The target was a polysaccharide biosynthesis domain-containing protein from Platyhelminthes, possibly a single domain of it. Its binding site combined a helix near the N-terminus with neighbouring strands and loops, bordered by charged residues.

Target sequence: MPPELELCWATKAYQHAEIHFNLLCALPDTRLLKLTSLDDVIYQRFEEIFNGMELKSMDELQLKSESSKATWRDFCNEFKEKVDDFNFATLLRLDASKGYDATNTCIVPRIQFLTIEIARNRRGLNDTRTLQKYNKKIS

The starting design was a 70-residue minibinder: SRAFMVWLLLKLFEFMEDQVEDMDLDDPEDRRLLRAMLEFLREFLSSPDSRRLLPDEDFEEIEEFVRRYD

Folding the sequences together gives this model.
Amino acid sequence: MPPELELCWATKAYQHAEIHFNLLCALPDTRLLKLTSLDDVIYQRFEEIFNGMELKSMDELQLKSESSKATWRDFCNEFKEKVDDFNFATLLRLDASKGYDATNTCIVPRIQFLTIEIARNRRGLNDTRTLQKYNKKIS
Amino acid sequence: SRAFMVWLLLKLFEFMEDQVEDMDLDDPEDRRLLRAMLEFLREFLSSPDSRRLLPDEDFEEIEEFVRRYD
């Protein structure tokens, strides 16, 4: 861990992103990757609420729009006591075919990260061969 | 890289500002999140190197946020 990352929240978010990306690169097929014990429930609710949402390449401004924030807030609150630290800061990649870097990363509540990445896994958008081309540290 | 970590710190602060706008302080989970946010920011503000990491304006915004929600 770099010494300049002594701050608790920043350290946790950075380490989580490294771990997540390494898992995506290490598995032969991310469709089977489980992120929580509630993946099935989360994915079912996501499909019911976010009809037609684009997951492969997302726009940070649209994700942060007032209507999007309101819908996500209601969704996240359904999992408030079911997912540990459900609203803590978590790094999310905007384009699923790329890695974590400043141009491809935003910060969202943990449950929002889980929901999007579960859906990306199940829809085959986290393609291991594509992601292995970005085998470099977060920078 | 130093540039990435500065970017991350400012994005984290932006995230905190957004989260606080919607908090219900009677909700234990929101109080837990606010406490975690303030602990992080106080530790950052107390570090000898922190004032050198950010422009004065950004540092002062973080100081004001902590005072407002302390």

The binder met the site with its first two helices. Its Phe15, Met16, Leu33, Ala36, Met37 and Phe40 surrounded target Trp9, while its Lys11, Leu12 and Phe15 lay against target Ile107. All structures and outcomes described here were computed from predicted interfaces, and none was measured. Each round edited the best design so far, the incumbent, and was compared with it.

## Round 1: K11I and Q19V

For K11I with Q19V, predicted binding was far lower. In the binder's first helix, Lys11 had formed a salt bridge with target Glu60 and touched Ile107, while Gln19 only grazed the target. The variant could not be placed reliably, leaving the cause unresolved, and the starting design remained the incumbent.

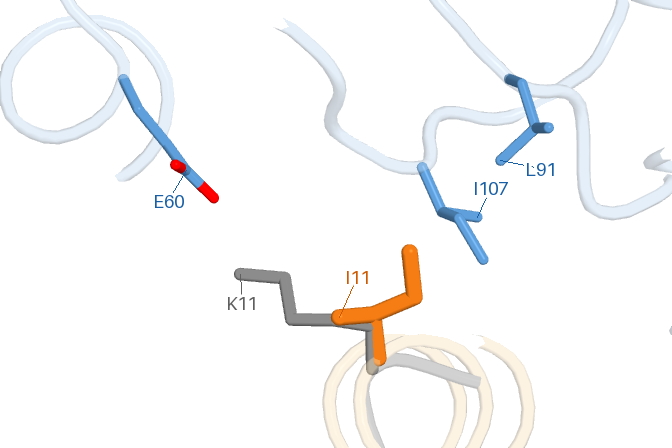
K11I near target Glu60, Leu91 and Ile107, with the old side chain gray, the new one orange and target residues blue. Each close-up shows one of several predicted models, with close polar atoms joined by dashes; the text counts only contacts that most of the models share.

## Round 2: F15I and L33F

The computed change in binding for F15I with L33F was a large decrease. Binder Phe15 had spanned target Trp9, Phe88, Ala89 and Ile107 through Pro109, and Leu33 had met target Trp9, Asn87 and Phe88. No dependable pose emerged. Isoleucine may have lacked the ring's reach, but the edits were not separated, and both were dropped.

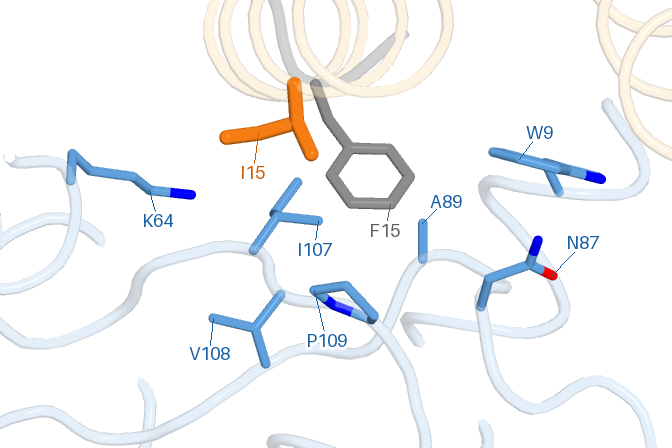
F15I, overlaid on the earlier pose, among target Trp9, Ala89, Ile107 and Pro109.

## Round 3: Q19L and E43G

The verdict on Q19L with E43G was a predicted loss. Glu43, in the binder's second helix, had rested against target Leu7. Glycine can destabilize a helix, but the variant's position was too uncertain for contacts to explain the result. Neither edit was kept.

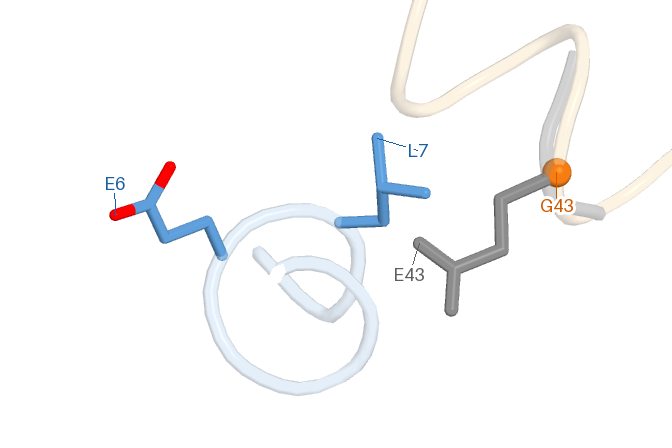
E43G beside target Glu6 and Leu7.

## Round 4: A36S

According to the structural model, A36S increased binding. Binder Ala36 had packed against target Trp9 and Phe88. Serine gave up Phe88 but stayed against Trp9 and hydrogen-bonded to it. A hydroxyl adds little bulk and can accept a bond from the indole NH, which probably explained the gain. This variant became the incumbent.

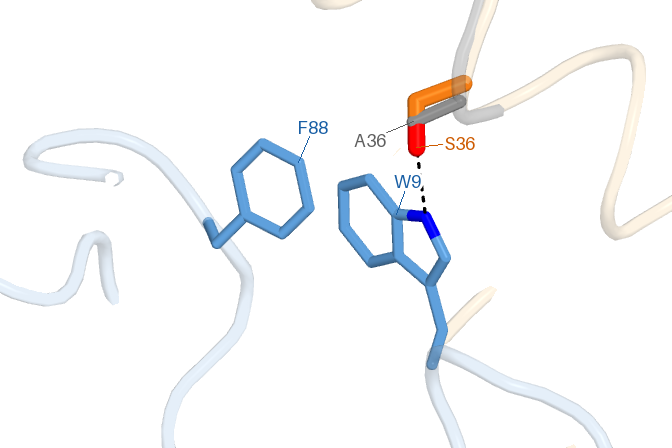
A36S beside target Trp9 and Phe88.

## Round 5: D22H and E43S

For D22H with E43S, modelled binding was higher. Binder His22 replaced aspartate's salt bridge to target Arg73 with a hydrogen bond and kept the packing, while Ser43 relinquished target Leu7. Elsewhere, binder Asp18 gained a salt bridge to target Lys69, although some packing against target Leu5 and Trp9 disappeared. The new polar contacts may have outweighed these losses, but neither edit was tested alone. Both were carried forward.

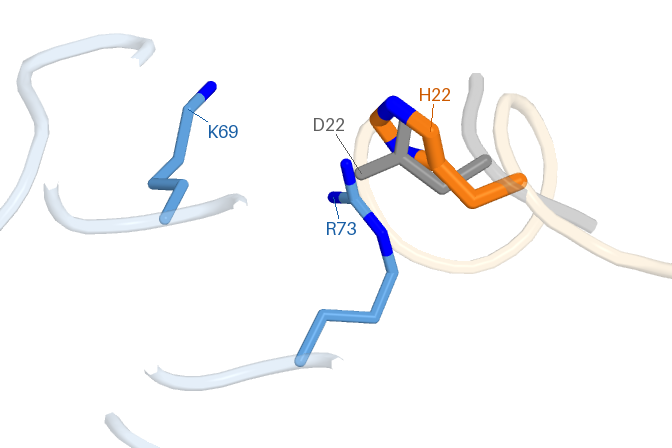
D22H near target Lys69 and Arg73.

## Round 6: L33M and M37L

L33M with M37L produced a large decrease in computed binding. Both original binder residues had touched target Trp9 from the second helix. Met33 instead met target Asn87, Leu37 found no stable partner, and binder Met16 also lost Trp9. Although the edits preserved hydrophobicity, they apparently loosened the fit around the indole. The incumbent stood.

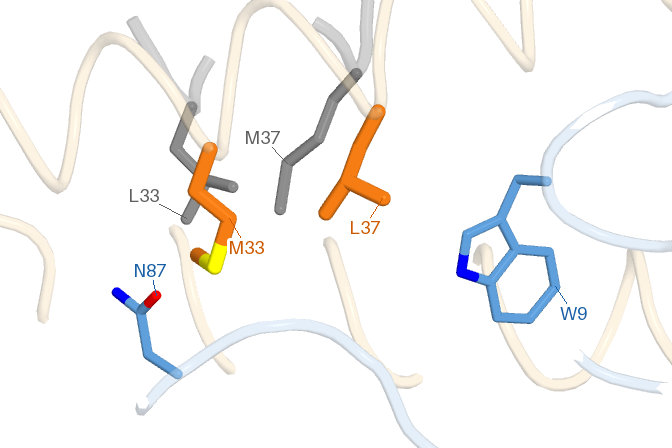
L33M and M37L around target Trp9 and Asn87.

## Round 7: E29T and F40R

E29T with F40R was judged a large loss in predicted binding. Binder Thr29 still touched target Lys80 and removed a like-charge approach to Glu81. Binder Arg40 met target Trp9 and Phe88, whereas phenylalanine had covered Glu6, Trp9 and Ala10. Target Trp9 also lost its packing with binder Leu33 and its hydrogen bond to Ser36. A flexible, charged side chain may have disturbed this cluster, and the pair was discarded.

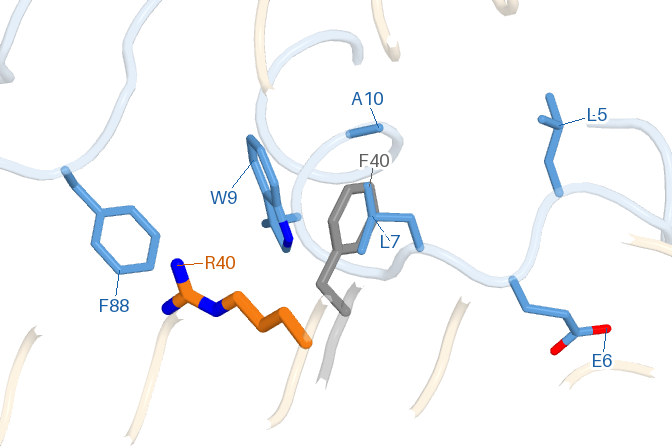
F40R near target Glu6, Trp9, Ala10 and Phe88.

## Round 8: K11R and L33Y

In the structural model, K11R with L33Y strengthened binding. Binder Arg11 retained target Ile107 but lost lysine's salt bridge to Glu60. Binder Tyr33 preserved leucine's contact with target Trp9, added packing against Asn87 and hydrogen-bonded to that residue's backbone. A ring with a polar tip plausibly suited this boundary between an indole and a loop, though the gain belonged to the pair. Both edits entered the incumbent.

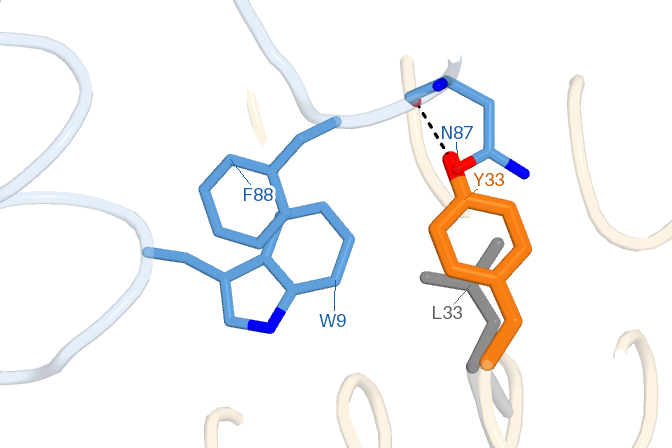
L33Y beside target Trp9, Asn87 and Phe88.

## Round 9: F4L and M5A

For F4L with M5A, expected binding was much lower. Near the start of the binder's first helix, Phe4 had reached target Tyr14, Asp101, Ala102, Ile138 and Ser139, whereas leucine merely brushed Tyr14. Binder Met5 had made only marginal contacts, and alanine held none. Loss of the broad aromatic surface seemed the likelier cause. Neither edit was retained.

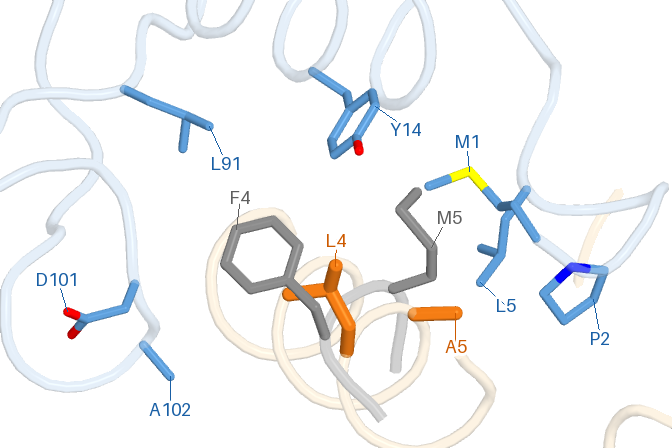
F4L and M5A near target Leu5, Tyr14, Asp101 and Ala102.

## Round 10: W7R

The modelled effect of W7R was a steep decrease in binding. Binder Trp7 had lain against target Ala102 and Thr105; arginine offered only a hydrogen bond to the Ala102 backbone. Binder Phe4 also lost target Ile138 and Ser139. The new bond, even with a salt bridge from binder Arg11 to target Glu60, apparently could not replace the ring's packing, so tryptophan stayed.

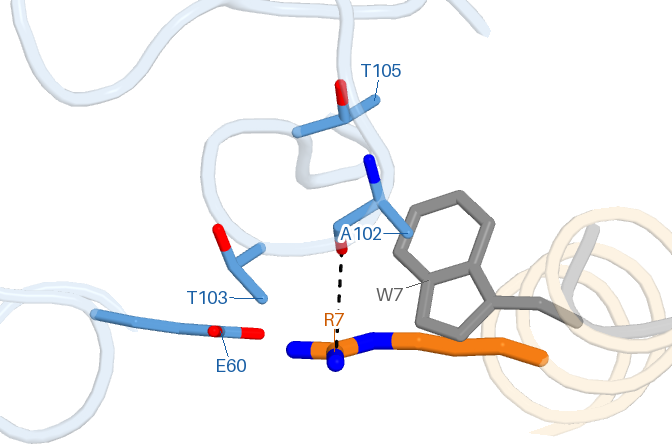
W7R near target Glu60, Ala102 and Thr105.

## Round 11: L12E and F44L

The verdict on L12E with F44L was a heavy predicted loss. Binder Glu12 kept leucine's contacts with target Trp9, Ala10 and Ile107 and added a hydrogen bond to the Ala10 backbone, while binder Leu44 lost a faint contact with target Leu7. Binder Ser36 no longer bonded to target Trp9, nor did Met37 touch it. Placing a carboxylate among nonpolar residues probably cost more than the new bond returned. The incumbent was unchanged.

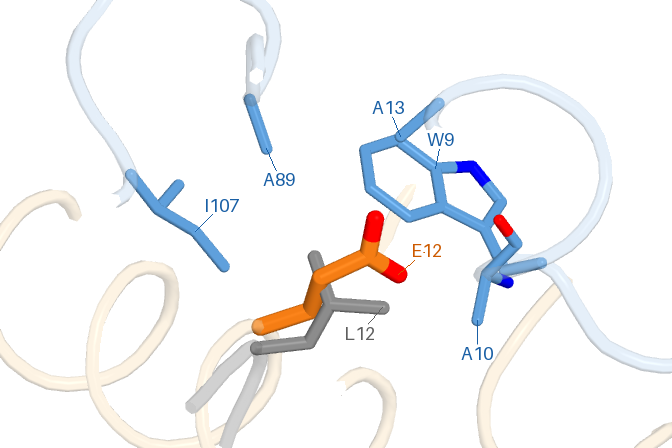
L12E among target Trp9, Ala10 and Ile107.

## Round 12: Q19F and H22W

According to the model, Q19F with H22W greatly weakened binding. Binder Phe19 reached target Asn87, where glutamine had only skimmed Pro109. Binder Trp22 lay against target Arg73 and Pro109 but lacked histidine's hydrogen bond. The pose shifted, separating binder Leu12 from target Ala10 and binder Met16 from target Trp9. Added bulk at the edge may have displaced the central contacts, and both edits were dropped.

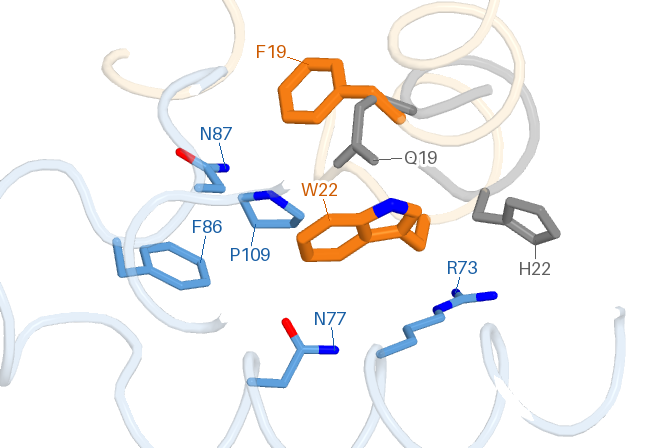
H22W and Q19F near target Arg73, Asn87 and Pro109.

## Round 13: Q19S and F44W

For Q19S with F44W, computed binding was lower. Binder Gln19 and Phe44 had made glancing contact with target Pro109 and Leu7, respectively, and neither replacement engaged the target consistently. These small differences did not explain the decline. The incumbent was retained.

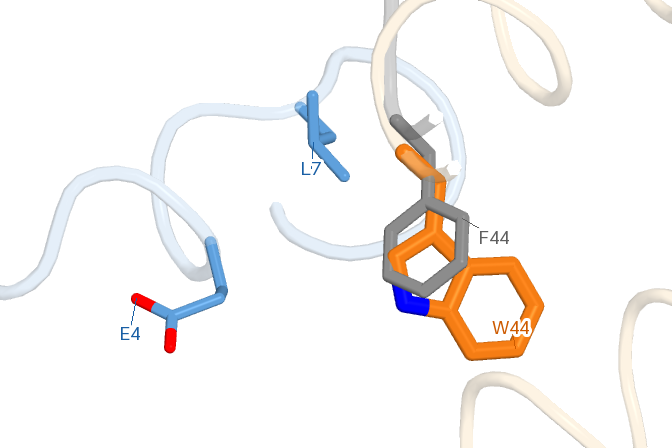
F44W near target Glu4 and Leu7.

## Round 14: M16A and S36G

The predicted change in binding for M16A with S36G was a large decrease. Binder Ala16 still touched target Trp9, as methionine had, but Gly36 lost both the side-chain and backbone hydrogen bonds that serine had made to it. Binder Tyr33 gained contact with target Phe88. Either truncation could have loosened the hold on the indole, and neither was kept.

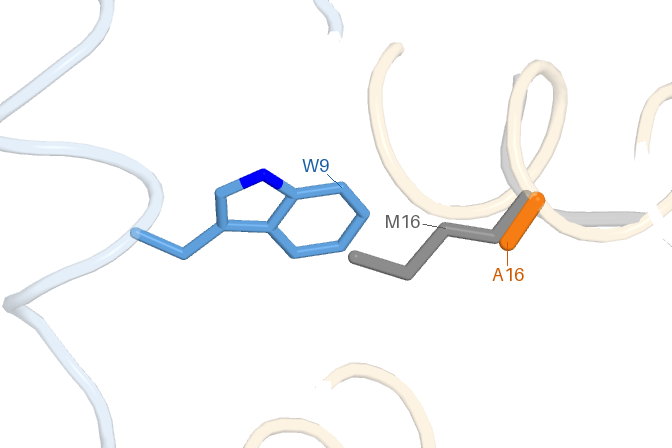
M16A beside target Trp9.

## Round 15: M16A

Assessed alone, M16A also gave a large predicted loss and was discarded. Binder Ala16 again touched target Trp9, yet binder Ser36, although unedited, lost a hydrogen bond to that residue. Methionine's length may have held the indole in position for serine. This edit therefore sufficed for a large decline, while the separate cost of S36G remained unknown.

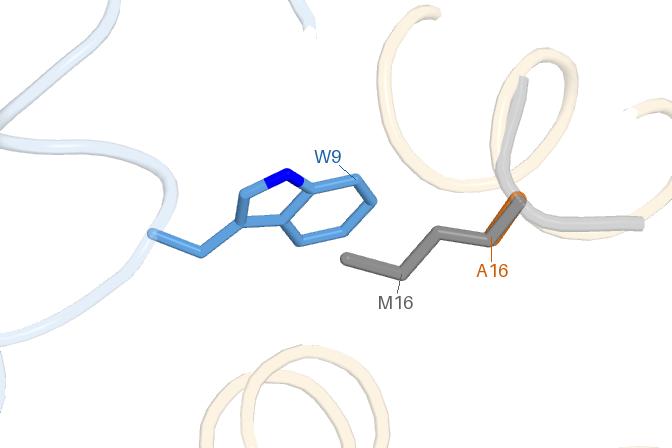
M16A as a single edit, beside target Trp9.

## Round 16: F15R and H22Y

The structural model indicated that F15R with H22Y sharply reduced binding. Binder Phe15 had covered the nonpolar patch of target Ala89, Ile107, Val108 and Pro109, and binder His22 had hydrogen-bonded to target Arg73. A charge on that patch was plausibly unfavorable, but without a trustworthy pose the cause stayed uncertain. The incumbent remained.

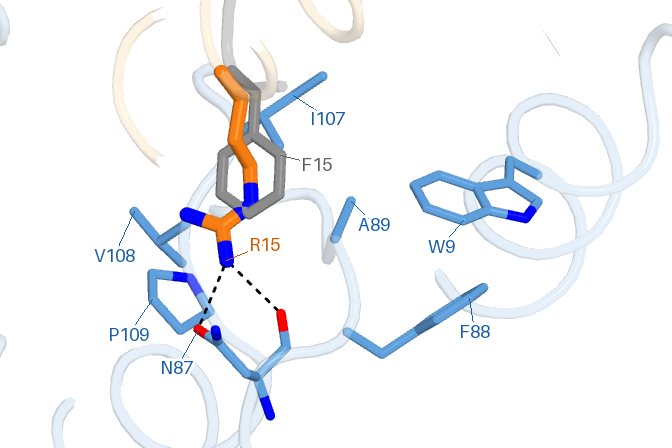
F15R near target Trp9, Ala89, Ile107, Val108 and Pro109.

## The resulting design and the target's preferences

The best design was the incumbent from round 8, carrying K11R, D22H, L33Y, A36S and E43S. Its predicted binding was far better than that of the starting design, and its interface was modelled with confidence.

Final sequence: SRAFMVWLLLRLFEFMEDQVEHMDLDDPEDRRYLRSMLEFLRSFLSSPDSRRLLPDEDFEEIEEFVRRYD

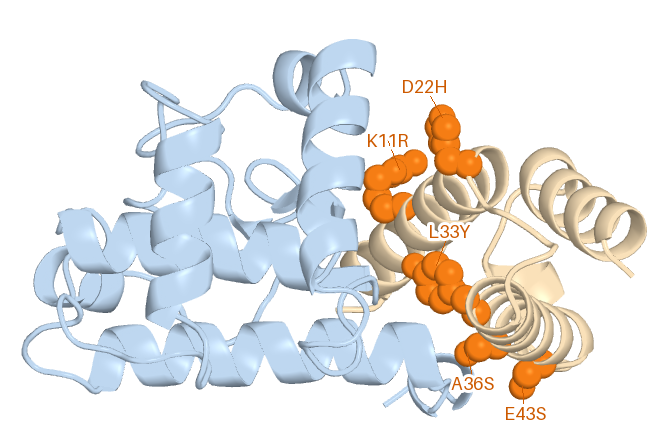
The final complex, with the target pale blue, the binder pale orange and side chains that differ from the start as orange spheres.

The predictions favored a close enclosure of target Trp9, with nonpolar Leu12, Met16, Met37 and Phe40 on the binder and a small hydrogen-bonding serine at position 36. They also favored aromatic side chains along the binder's first helix: Phe4 against target Tyr14, Trp7 against target Ala102 and Thr105, and Phe15 over the patch around target Ile107. At the margins, the preferred design paired binder Tyr33 with the backbone of target Asn87, binder His22 with target Arg73, and binder Asp18, Asp27 and Asp30 with target Lys69 or Lys80. Only binder positions 7, 16 and 36 were tested singly, so the other preferences were less certain.

The predictions argued against shrinking the aromatic residues or Met16, introducing charge at binder positions 7, 12, 15 or 40, and enlarging positions 19 and 22 together. Even conservative exchanges around target Trp9 could be costly. New hydrogen bonds accompanied predicted gains where the edited residue kept its main packing, but not where a charged side chain replaced a hydrophobic one.